Scientist: The target is an N-acetyltransferase domain-containing protein from Erysipelotrichaceae.

Target sequence: MVEIKEVKVEQVSFLRELAITTLYETFYTEEKAKNLKDYVHEAYDIDVLVDSLQDEYSHTFFIYCKQEIAGYLKVNVHTSQSEPMGDDGFEIQRIYILKKFKGLGLERILMDVSISLAKFYKKSFVWLGVWEHNYAAQAFYKTFGFDKVSEHDFAMGDLVETDWILKKEI

Starting nanobody sequence: QVQLQESGGGLVQAGGSLRLSCAASGSISSFLRSGWYRQAPGKEREFVAAIFNGGSTDYADSVKGRFTISRDNAKNTVYLQMNSLKPEDTAVYYCAVLDVSGEPTSYWGQGTQVTVSS

Here is the predicted structure of the unmutated complex.
Amino acid sequence: MVEIKEVKVEQVSFLRELAITTLYETFYTEEKAKNLKDYVHEAYDIDVLVDSLQDEYSHTFFIYCKQEIAGYLKVNVHTSQSEPMGDDGFEIQRIYILKKFKGLGLERILMDVSISLAKFYKKSFVWLGVWEHNYAAQAFYKTFGFDKVSEHDFAMGDLVETDWILKKEI
Amino acid sequence: QVQLQESGGGLVQAGGSLRLSCAASGSISSFLRSGWYRQAPGKEREFVAAIFNGGSTDYADSVKGRFTISRDNAKNTVYLQMNSLKPEDTAVYYCAVLDVSGEPTSYWGQGTQVTVSS
């Protein structure tokens, strides 16, 4: 049984642990250990997460599988979008599933929820950033009709990486 | 299938207040987002307010500070408290929800008329 619930601010410590775990499961290598630690320190600081959970234009959700938290989704609208994509945009900023719950279609469920929310918001498009070398994620997003429209750099400690900006008209 | 029934509309003078209710036929715990939309004659339907199942709220700029959305899980009801009403608030108000108990599905009520006279 799958459930989806908005994360409450009193759950922020658990959200942080889940977010760090899923980030490491996705990106960790020995070569990137320091860069990921620096990124986590900045981007997943507890006060940053609290501010985000209290932001009226940012929403974070847990997905539960068999009453266990399996992953999370973070979406943004208006001025809380991480790029200046305009008021017609709906951002999927984070979509992550714990490794032990992969292969169960949970990412597809979160994507379907995101697109449905965007329509409920009456937004014209959904967009997201994806690392230029994350080929599996790129293929996944392509199946939902996302196409590359631009690039931007992001920093992970002293490492600079390139994200593709993908966009789906709705 | 979820059924939604709005109530609480009516005629009110400018500056007055109304409380709209949206009663659901089942548990609202599976509604990720519940909200209110409105449609004035000759205009497109527009967003008014929404509440997520964790309590976060979102409001259209035109109603911020005047309208408050809330929900009561025990009564399976979503509310819209409308204060300091203006003639431009005149519209049919629709309740809408996004149910995520299965494939994400939106449901809409039939609407309730709110008329604000000067």
């Amino acid at each position: 049984m799958v459930e989806i619930k908005e994360v409450k601010v009193e759950q922020v410590s658990f959200l942080r642990e889940l977010a760090i775990t899923t980030l490491y499961e996705t990106f960790y290598t020995e070569e990137k250990a320091k860069n990921l630690k620096d990124y986590v320190h900045e981007a997943y600081d507890i006060d940053v997460l609290v501010d985000s959970l209290q932001d009226e234009y940012s929403h974070t959700f847990f997905i539960y599988c068999k009453q266990e938290i399996a992953g999370y989704l973070k979406v943004n609208v208006h001025t809380s979008q991480s790029e200046p994509m305009g008021d017609d945009g709906f951002e999927i900023q984070r979509i992550y599933i714990l490794k032990k719950f992969k292969g169960l279609g949970l990412e597809r469920i979160l994507m379907d929820v995101s697109i449905s929310l965007a329509k409920f918001y009456k937004k014209s498009f959904v967009w997201l950033g994806v690392w230029e070398h994350n080929y599996a994620a790129q293929a996944f997003y392509k199946t939902f009709g996302f196409d590359k429209v631009s690039e931007h750099d992001f920093a992970m400690g002293d490492l600079v990486e390139t994200d593709w900006i993908l966009k789906k008209e709705i | 299938q979820v059924q939604l029934q709005e109530s609480g509309g009516g005629l009110v003078q400018a500056g007055g207040s109304l409380r709209l209710s949206c009663a659901a036929s089942g548990s609202i715990s599976s509604f990720l987002r519940s909200g209110w939309y409105r449609q004035a004659p000759g205009k497109e339907r527009e967003f008014v307010a929404a509440i997520f199942n964790g309590g976060s709220t979102d409001y259209a700029d035109s109603v911020k500070g005047r309208f408050t959305i809330s929900r009561d899980n025990a009564k399976n009801t979503v509310y819209l408290q409308m204060n300091s009403l203006k003639p431009e608030d005149t519209a049919v108000y629709y309740c809408a929800v996004l149910d995520v108990s299965g494939e994400p599905t939106s449901y809409w009520g039939q609407g309730t008329q709110v008329t604000v006279s000067s």

Colleague: All the structures and binding effects here are computed predictions, not measurements.

Scientist: What does N53Y do in the nanobody's CDR2?

Colleague: N53 hydrogen-bonds to the backbone of target I4 and E6. With tyrosine, predicted binding is much weaker, and the nanobody cannot be placed reliably. The large ring probably cannot reproduce the small amide's backbone bonds.

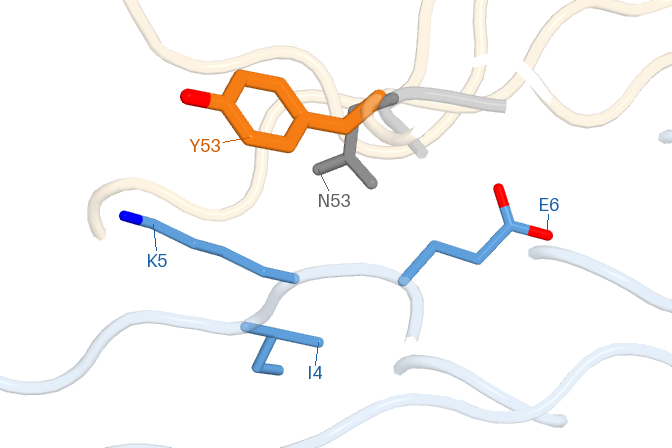
N53Y near target I4, K5 and E6, with the old side chain gray, the new one orange and target residues blue. The close-ups each come from a single predicted structure, whose polar contacts are dashed; the text goes by what most predictions agree on, which may be fewer bonds.

Scientist: And D58H, also in CDR2?

Colleague: D58 only grazes target E56 and Y121. Predicted affinity increases, making this the baseline. H58 hydrogen-bonds to the backbone of target E56 and rests against E56 and H59, while binder F52 trades target Y121 for L117. Both the added contacts and the removal of a negative charge near E56 may help.

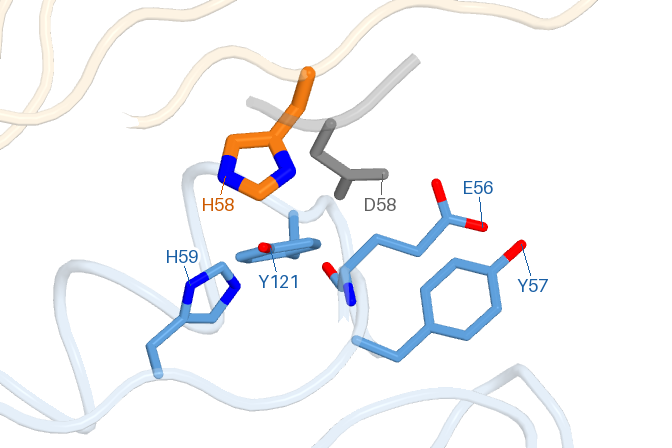
D58H beside target E56, Y57, H59 and Y121.

Scientist: What about L32V in CDR1?

Colleague: L32 sits against target I4 and F61. The variant is predicted to bind more weakly. Valine keeps only F61, and binder G55 loses its backbone hydrogen bond to target E6. Valine seems too short to span this hydrophobic patch.

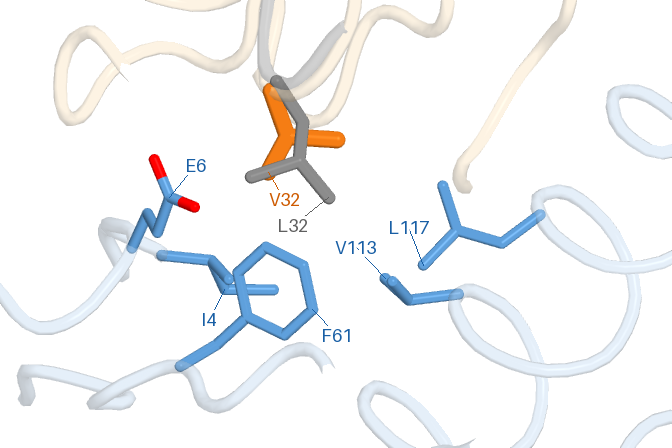
L32V with target I4, E6 and F61.

Scientist: Suppose L32W, G55D, L98Q and V100I come together?

Colleague: L32 touches target I4 and F61, and G55's backbone bonds to target E6. In CDR3, L98 lies on the target helix at S116, L117 and F120, and V100 meets target I4. Predicted binding is greatly reduced, with no dependable pose. Crowding, an acid near E6 or lost hydrophobic packing could each contribute.

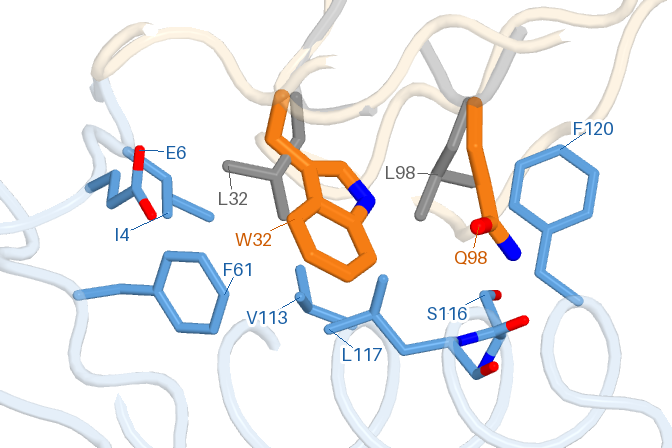
L32W and L98Q overlaid on the baseline pose, with target I4, F61, L117 and F120.

Scientist: How about R33K, F52L, G55F and S106T?

Colleague: R33 lies against target L117 and F120, and F52 against target E6, H59, F61 and L117. G55 bonds to target E6, and S106 touches target F120. The set is predicted to be very damaging. K33 adds a hydrogen bond to target Y121, but L52 loses L117 and F55 hardly reaches E6. Binder H58 also loses target E56 and H59, suggesting a disturbed CDR2, though no single change can be blamed.

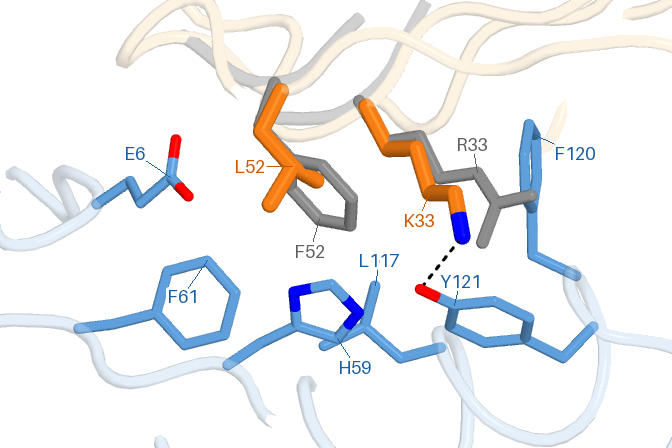
F52L and R33K among target E6, H59, F61, L117, F120 and Y121.

Scientist: What happens with S106A alone?

Colleague: This CDR3 serine leans on target F120. Predicted binding is improved, so S106A joins D58H in the baseline. Alanine keeps the contact, and binder P104 gains one with target I109. A small nonpolar group may suit the aromatic ring better than a hydroxyl does.

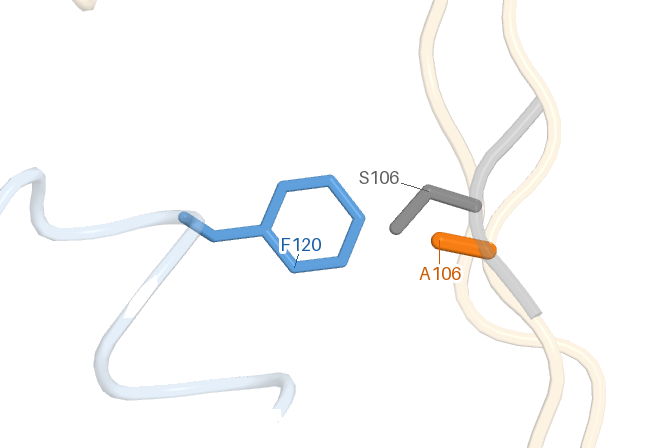
S106A next to target F120.

Scientist: And L32A, R33L, G54I and V97A together?

Colleague: L32 now touches target I4, K5 and F61, and R33 touches target L117 and F120. G54's backbone bonds to target E6, while V97 just brushes F120. Predicted affinity decreases sharply. The nanobody shifts, A32 has no lasting contact, and binder N53 loses its bonds to the target backbone. A loosened hold on the strand carrying I4 and E6 is a plausible collective cause.

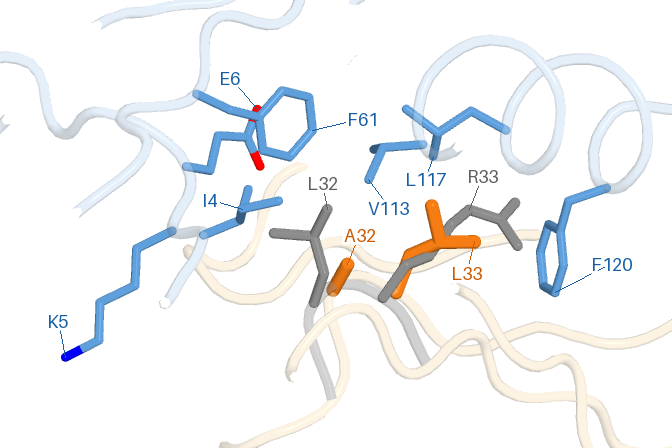
L32A and R33L with target I4, K5, F61, L117 and F120.

Scientist: What does H58T do?

Colleague: H58 bonds to the backbone of target E56 and contacts E56 and H59. Predicted binding is weaker with threonine, which only skims both. Binder R45 also loses a backbone hydrogen bond to target K122. Threonine probably lacks the reach of the histidine ring.

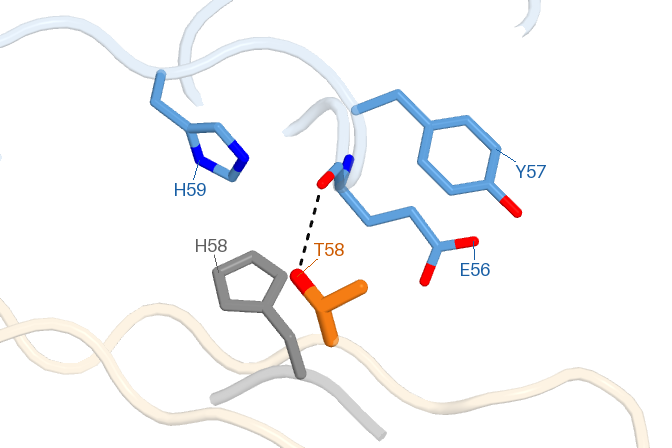
H58T near target E56, Y57 and H59.

Scientist: And S101T in CDR3?

Colleague: S101 has no consistent contact with the target. The change is predicted to be damaging. T101 has none either, although the contacts from binder R45 to target K122 and from binder P104 to target I109 disappear. The local contacts don't explain this result.

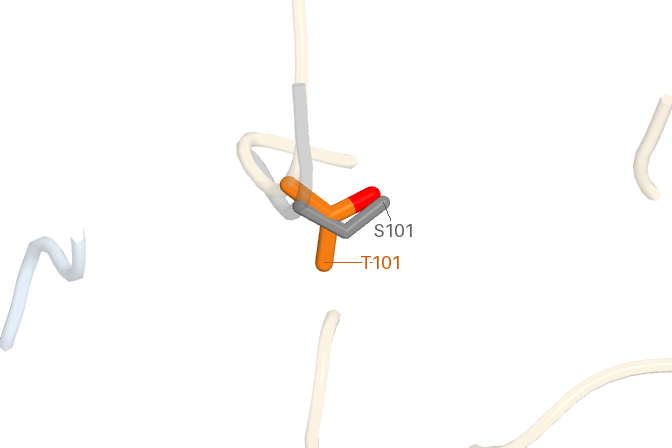
S101T, with no target residue close enough to draw.

Scientist: How does L98W fare?

Colleague: In this baseline, L98 rests on target S116 and L117. The variant is predicted to bind far more weakly. Tryptophan adds target V113 and a hydrogen bond to S116, but binder Y37 and R45 lose their hydrogen bonds to target F120 and K122. Fitting the bulky ring may cost the framework its grip.

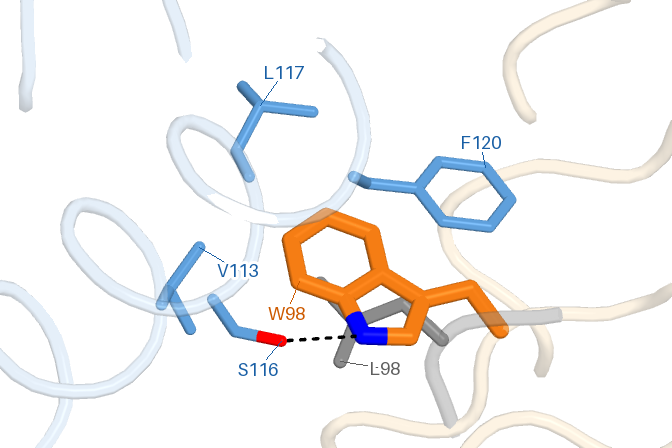
L98W against target V113, S116, L117 and F120.

Scientist: What about combining R33K, F52L, G54E and L98P?

Colleague: R33 and L98 together cover target S116, L117 and F120. F52 meets target E6, H59, F61 and L117, and G54 bonds to E6. Predicted binding is much reduced. In a shifted pose, L52 keeps only E6, binder L32 leaves F61, and binder R45 approaches the similarly charged target K122. Lost packing and repulsion may both matter, but the changes cannot be separated.

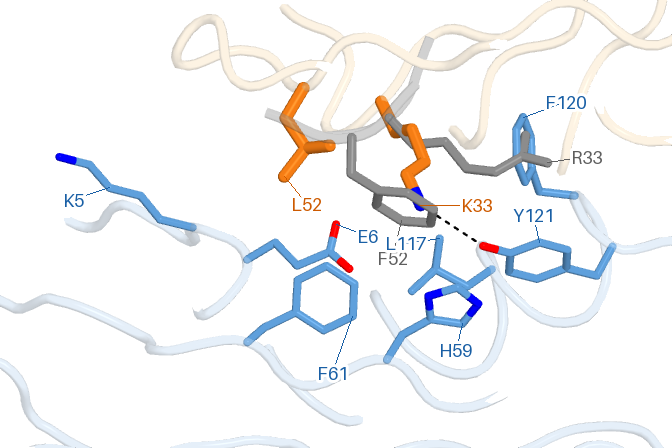
R33K and F52L with target E6, H59, F61, L117, F120 and Y121.

Scientist: And V97F?

Colleague: V97 makes only glancing contact with target F120. There is a large decrease in predicted affinity. Phenylalanine engages F120 no better, while binder Y37 loses its packing there and binder R33 leaves target L117. The extra bulk may displace neighboring binder residues.

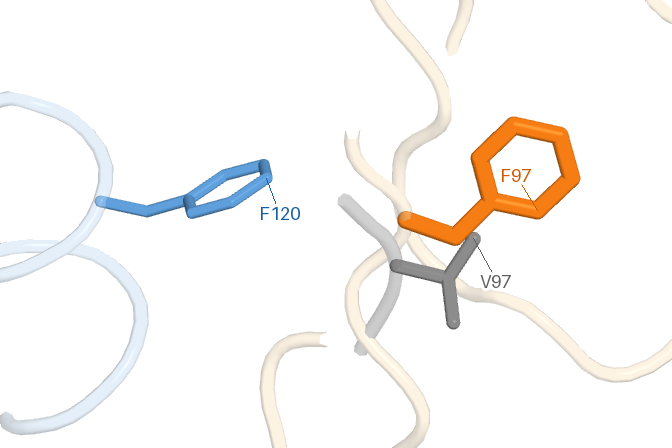
V97F beside target F120.

Scientist: What does L98Y give?

Colleague: It replaces the leucine lying on target S116 and L117. Predicted binding is far weaker, and no reliable pose emerges. Taken with L98W, this suggests that large aromatic rings fit poorly at this spot on the helix.

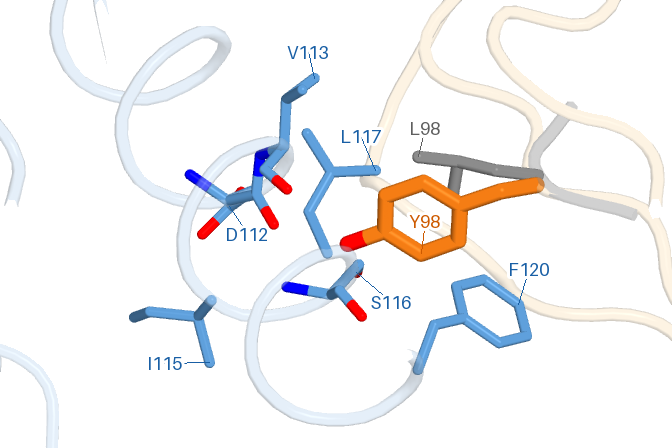
L98Y overlaid on the baseline pose, near target V113, S116, L117 and F120.

Scientist: And H58D, restoring the starting residue?

Colleague: H58 contacts target H59 and E56, bonding to the latter's backbone. The reversal is predicted to be highly damaging. Aspartate hydrogen-bonds to target Y121 instead, and binder F52 loses target L117. Ring packing probably serves this site better than an acid near E56.

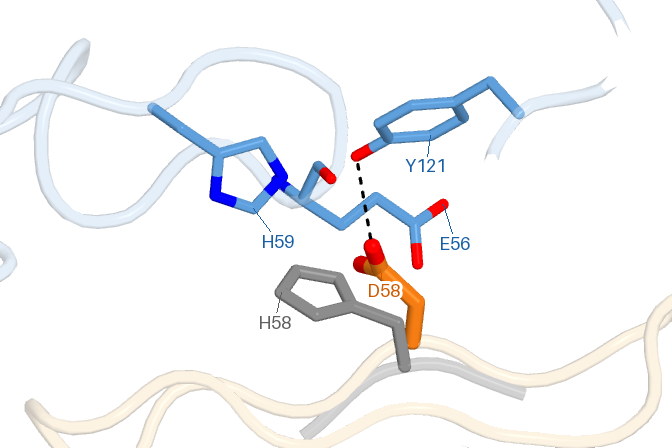
H58D with target E56, H59 and Y121.

Scientist: What about R33D in CDR1?

Colleague: R33 stretches along target L117 and F120. Predicted affinity decreases greatly. Aspartate bonds to target Y121 but gives up that packing, and the pose shifts, taking binder L32 off target I4 and K5. Either the shorter side chain or the reversed charge could be responsible.

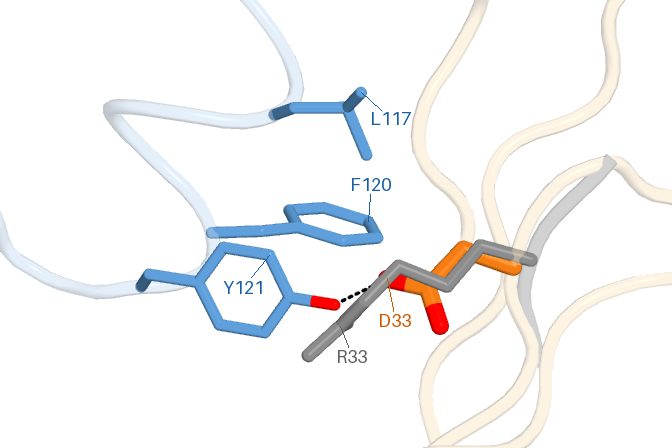
R33D near target L117, F120 and Y121.

Scientist: How do F52K, S56R, Y59L and V100I do together?

Colleague: F52 touches target E6, H59, F61 and L117, and S56 hydrogen-bonds to E6. Y59 has no stable contact, and V100 touches target I4. This variant is predicted to bind more tightly, and all four changes enter the baseline.

The nanobody repositions. K52 forms a salt bridge with target E6, R56 bonds to the backbone of target Q54, L59 grazes target E56, and I100 spans target I4 and V113. Binder R33 gains a salt bridge to E6 and a hydrogen bond to H59. Binder L32 trades target I4 and K5 for L117, and binder N53 loses its bond to I4. Positive charge around E6 may drive the gain, but no variant isolates it.

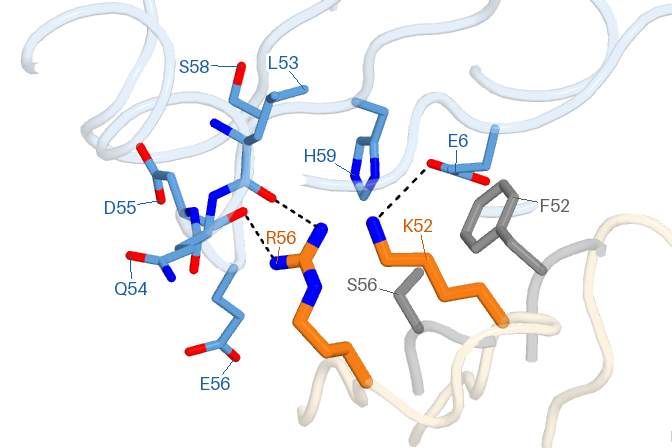
F52K and S56R with target E6, Q54, E56 and H59.

Scientist: What does P104W do in CDR3?

Colleague: P104 nestles against target D112, V113 and S116. Tryptophan leaves predicted binding much weaker, with no trustworthy placement. Proline's compact, rigid ring probably shapes the loop and fits the helix in a way tryptophan cannot.

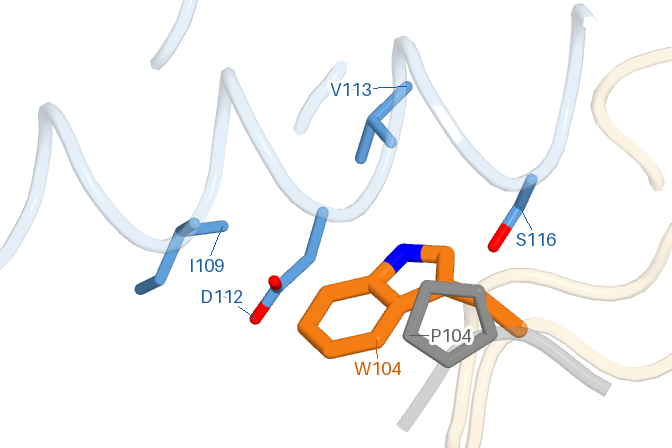
P104W near target I109, D112, V113 and S116.

Scientist: And R56T?

Colleague: R56 lies against target Q54 and bonds to its backbone. Predicted binding is essentially unchanged, and the baseline keeps arginine. Threonine touches target E56 instead, so the Q54 contact seems replaceable.

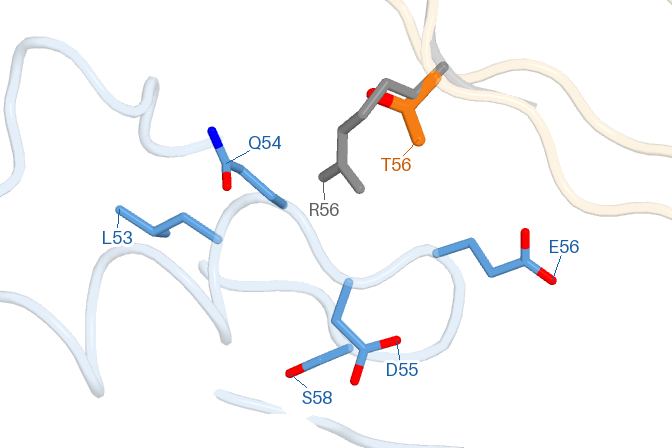
R56T beside target Q54, D55 and E56.

Scientist: Which design is best overall?

Colleague: The one carrying F52K, S56R, D58H, Y59L, V100I and S106A. Its predicted binding is much stronger than the starting nanobody's, and its interface is modelled with confidence.

Final sequence: QVQLQESGGGLVQAGGSLRLSCAASGSISSFLRSGWYRQAPGKEREFVAAIKNGGRTHLADSVKGRFTISRDNAKNTVYLQMNSLKPEDTAVYYCAVLDISGEPTAYWGQGTQVTVSS

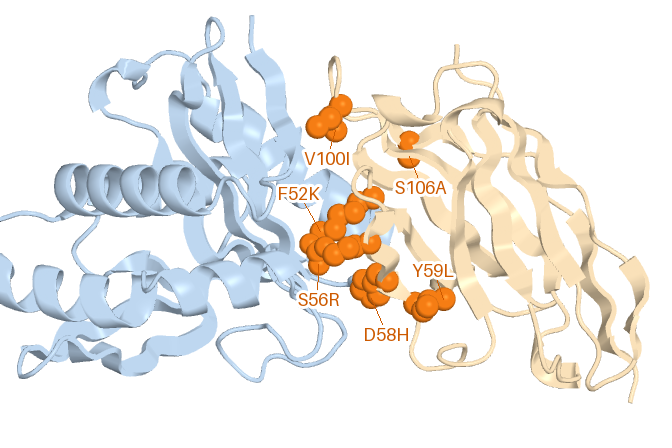
The final complex, with the target pale blue, the binder pale orange and side chains that differ from the start as orange spheres.

Scientist: So what does this target want from a binder?

Colleague: The predictions favor small to medium nonpolar side chains along the target helix from D112 to Y121. That means binder L98 on S116, L117 and F120, compact P104 near V113, and alanine at binder position 106. Binder L32 and I100 link that helix to target F61 and I4.

They also favor histidine at binder position 58, which ends up against target Y57 and Y121. In the best pose, the long, positive binder residues R33 and K52 pair with target E6, though K52 is supported only as part of a combination. The framework contributes too: binder Y37 and F47 cover target F120 to K122, binder D61 bonds to target H78, and binder K64 pairs with target E56. Binder position 56 accepts arginine or threonine.

On the binder, the predictions disfavor large aromatics at 53, 97, 98 and 104, aspartate at 33 or 58, threonine at 58 or 101, and shortening L32. An added hydrogen bond is not enough to raise predicted affinity when it costs the surrounding contacts.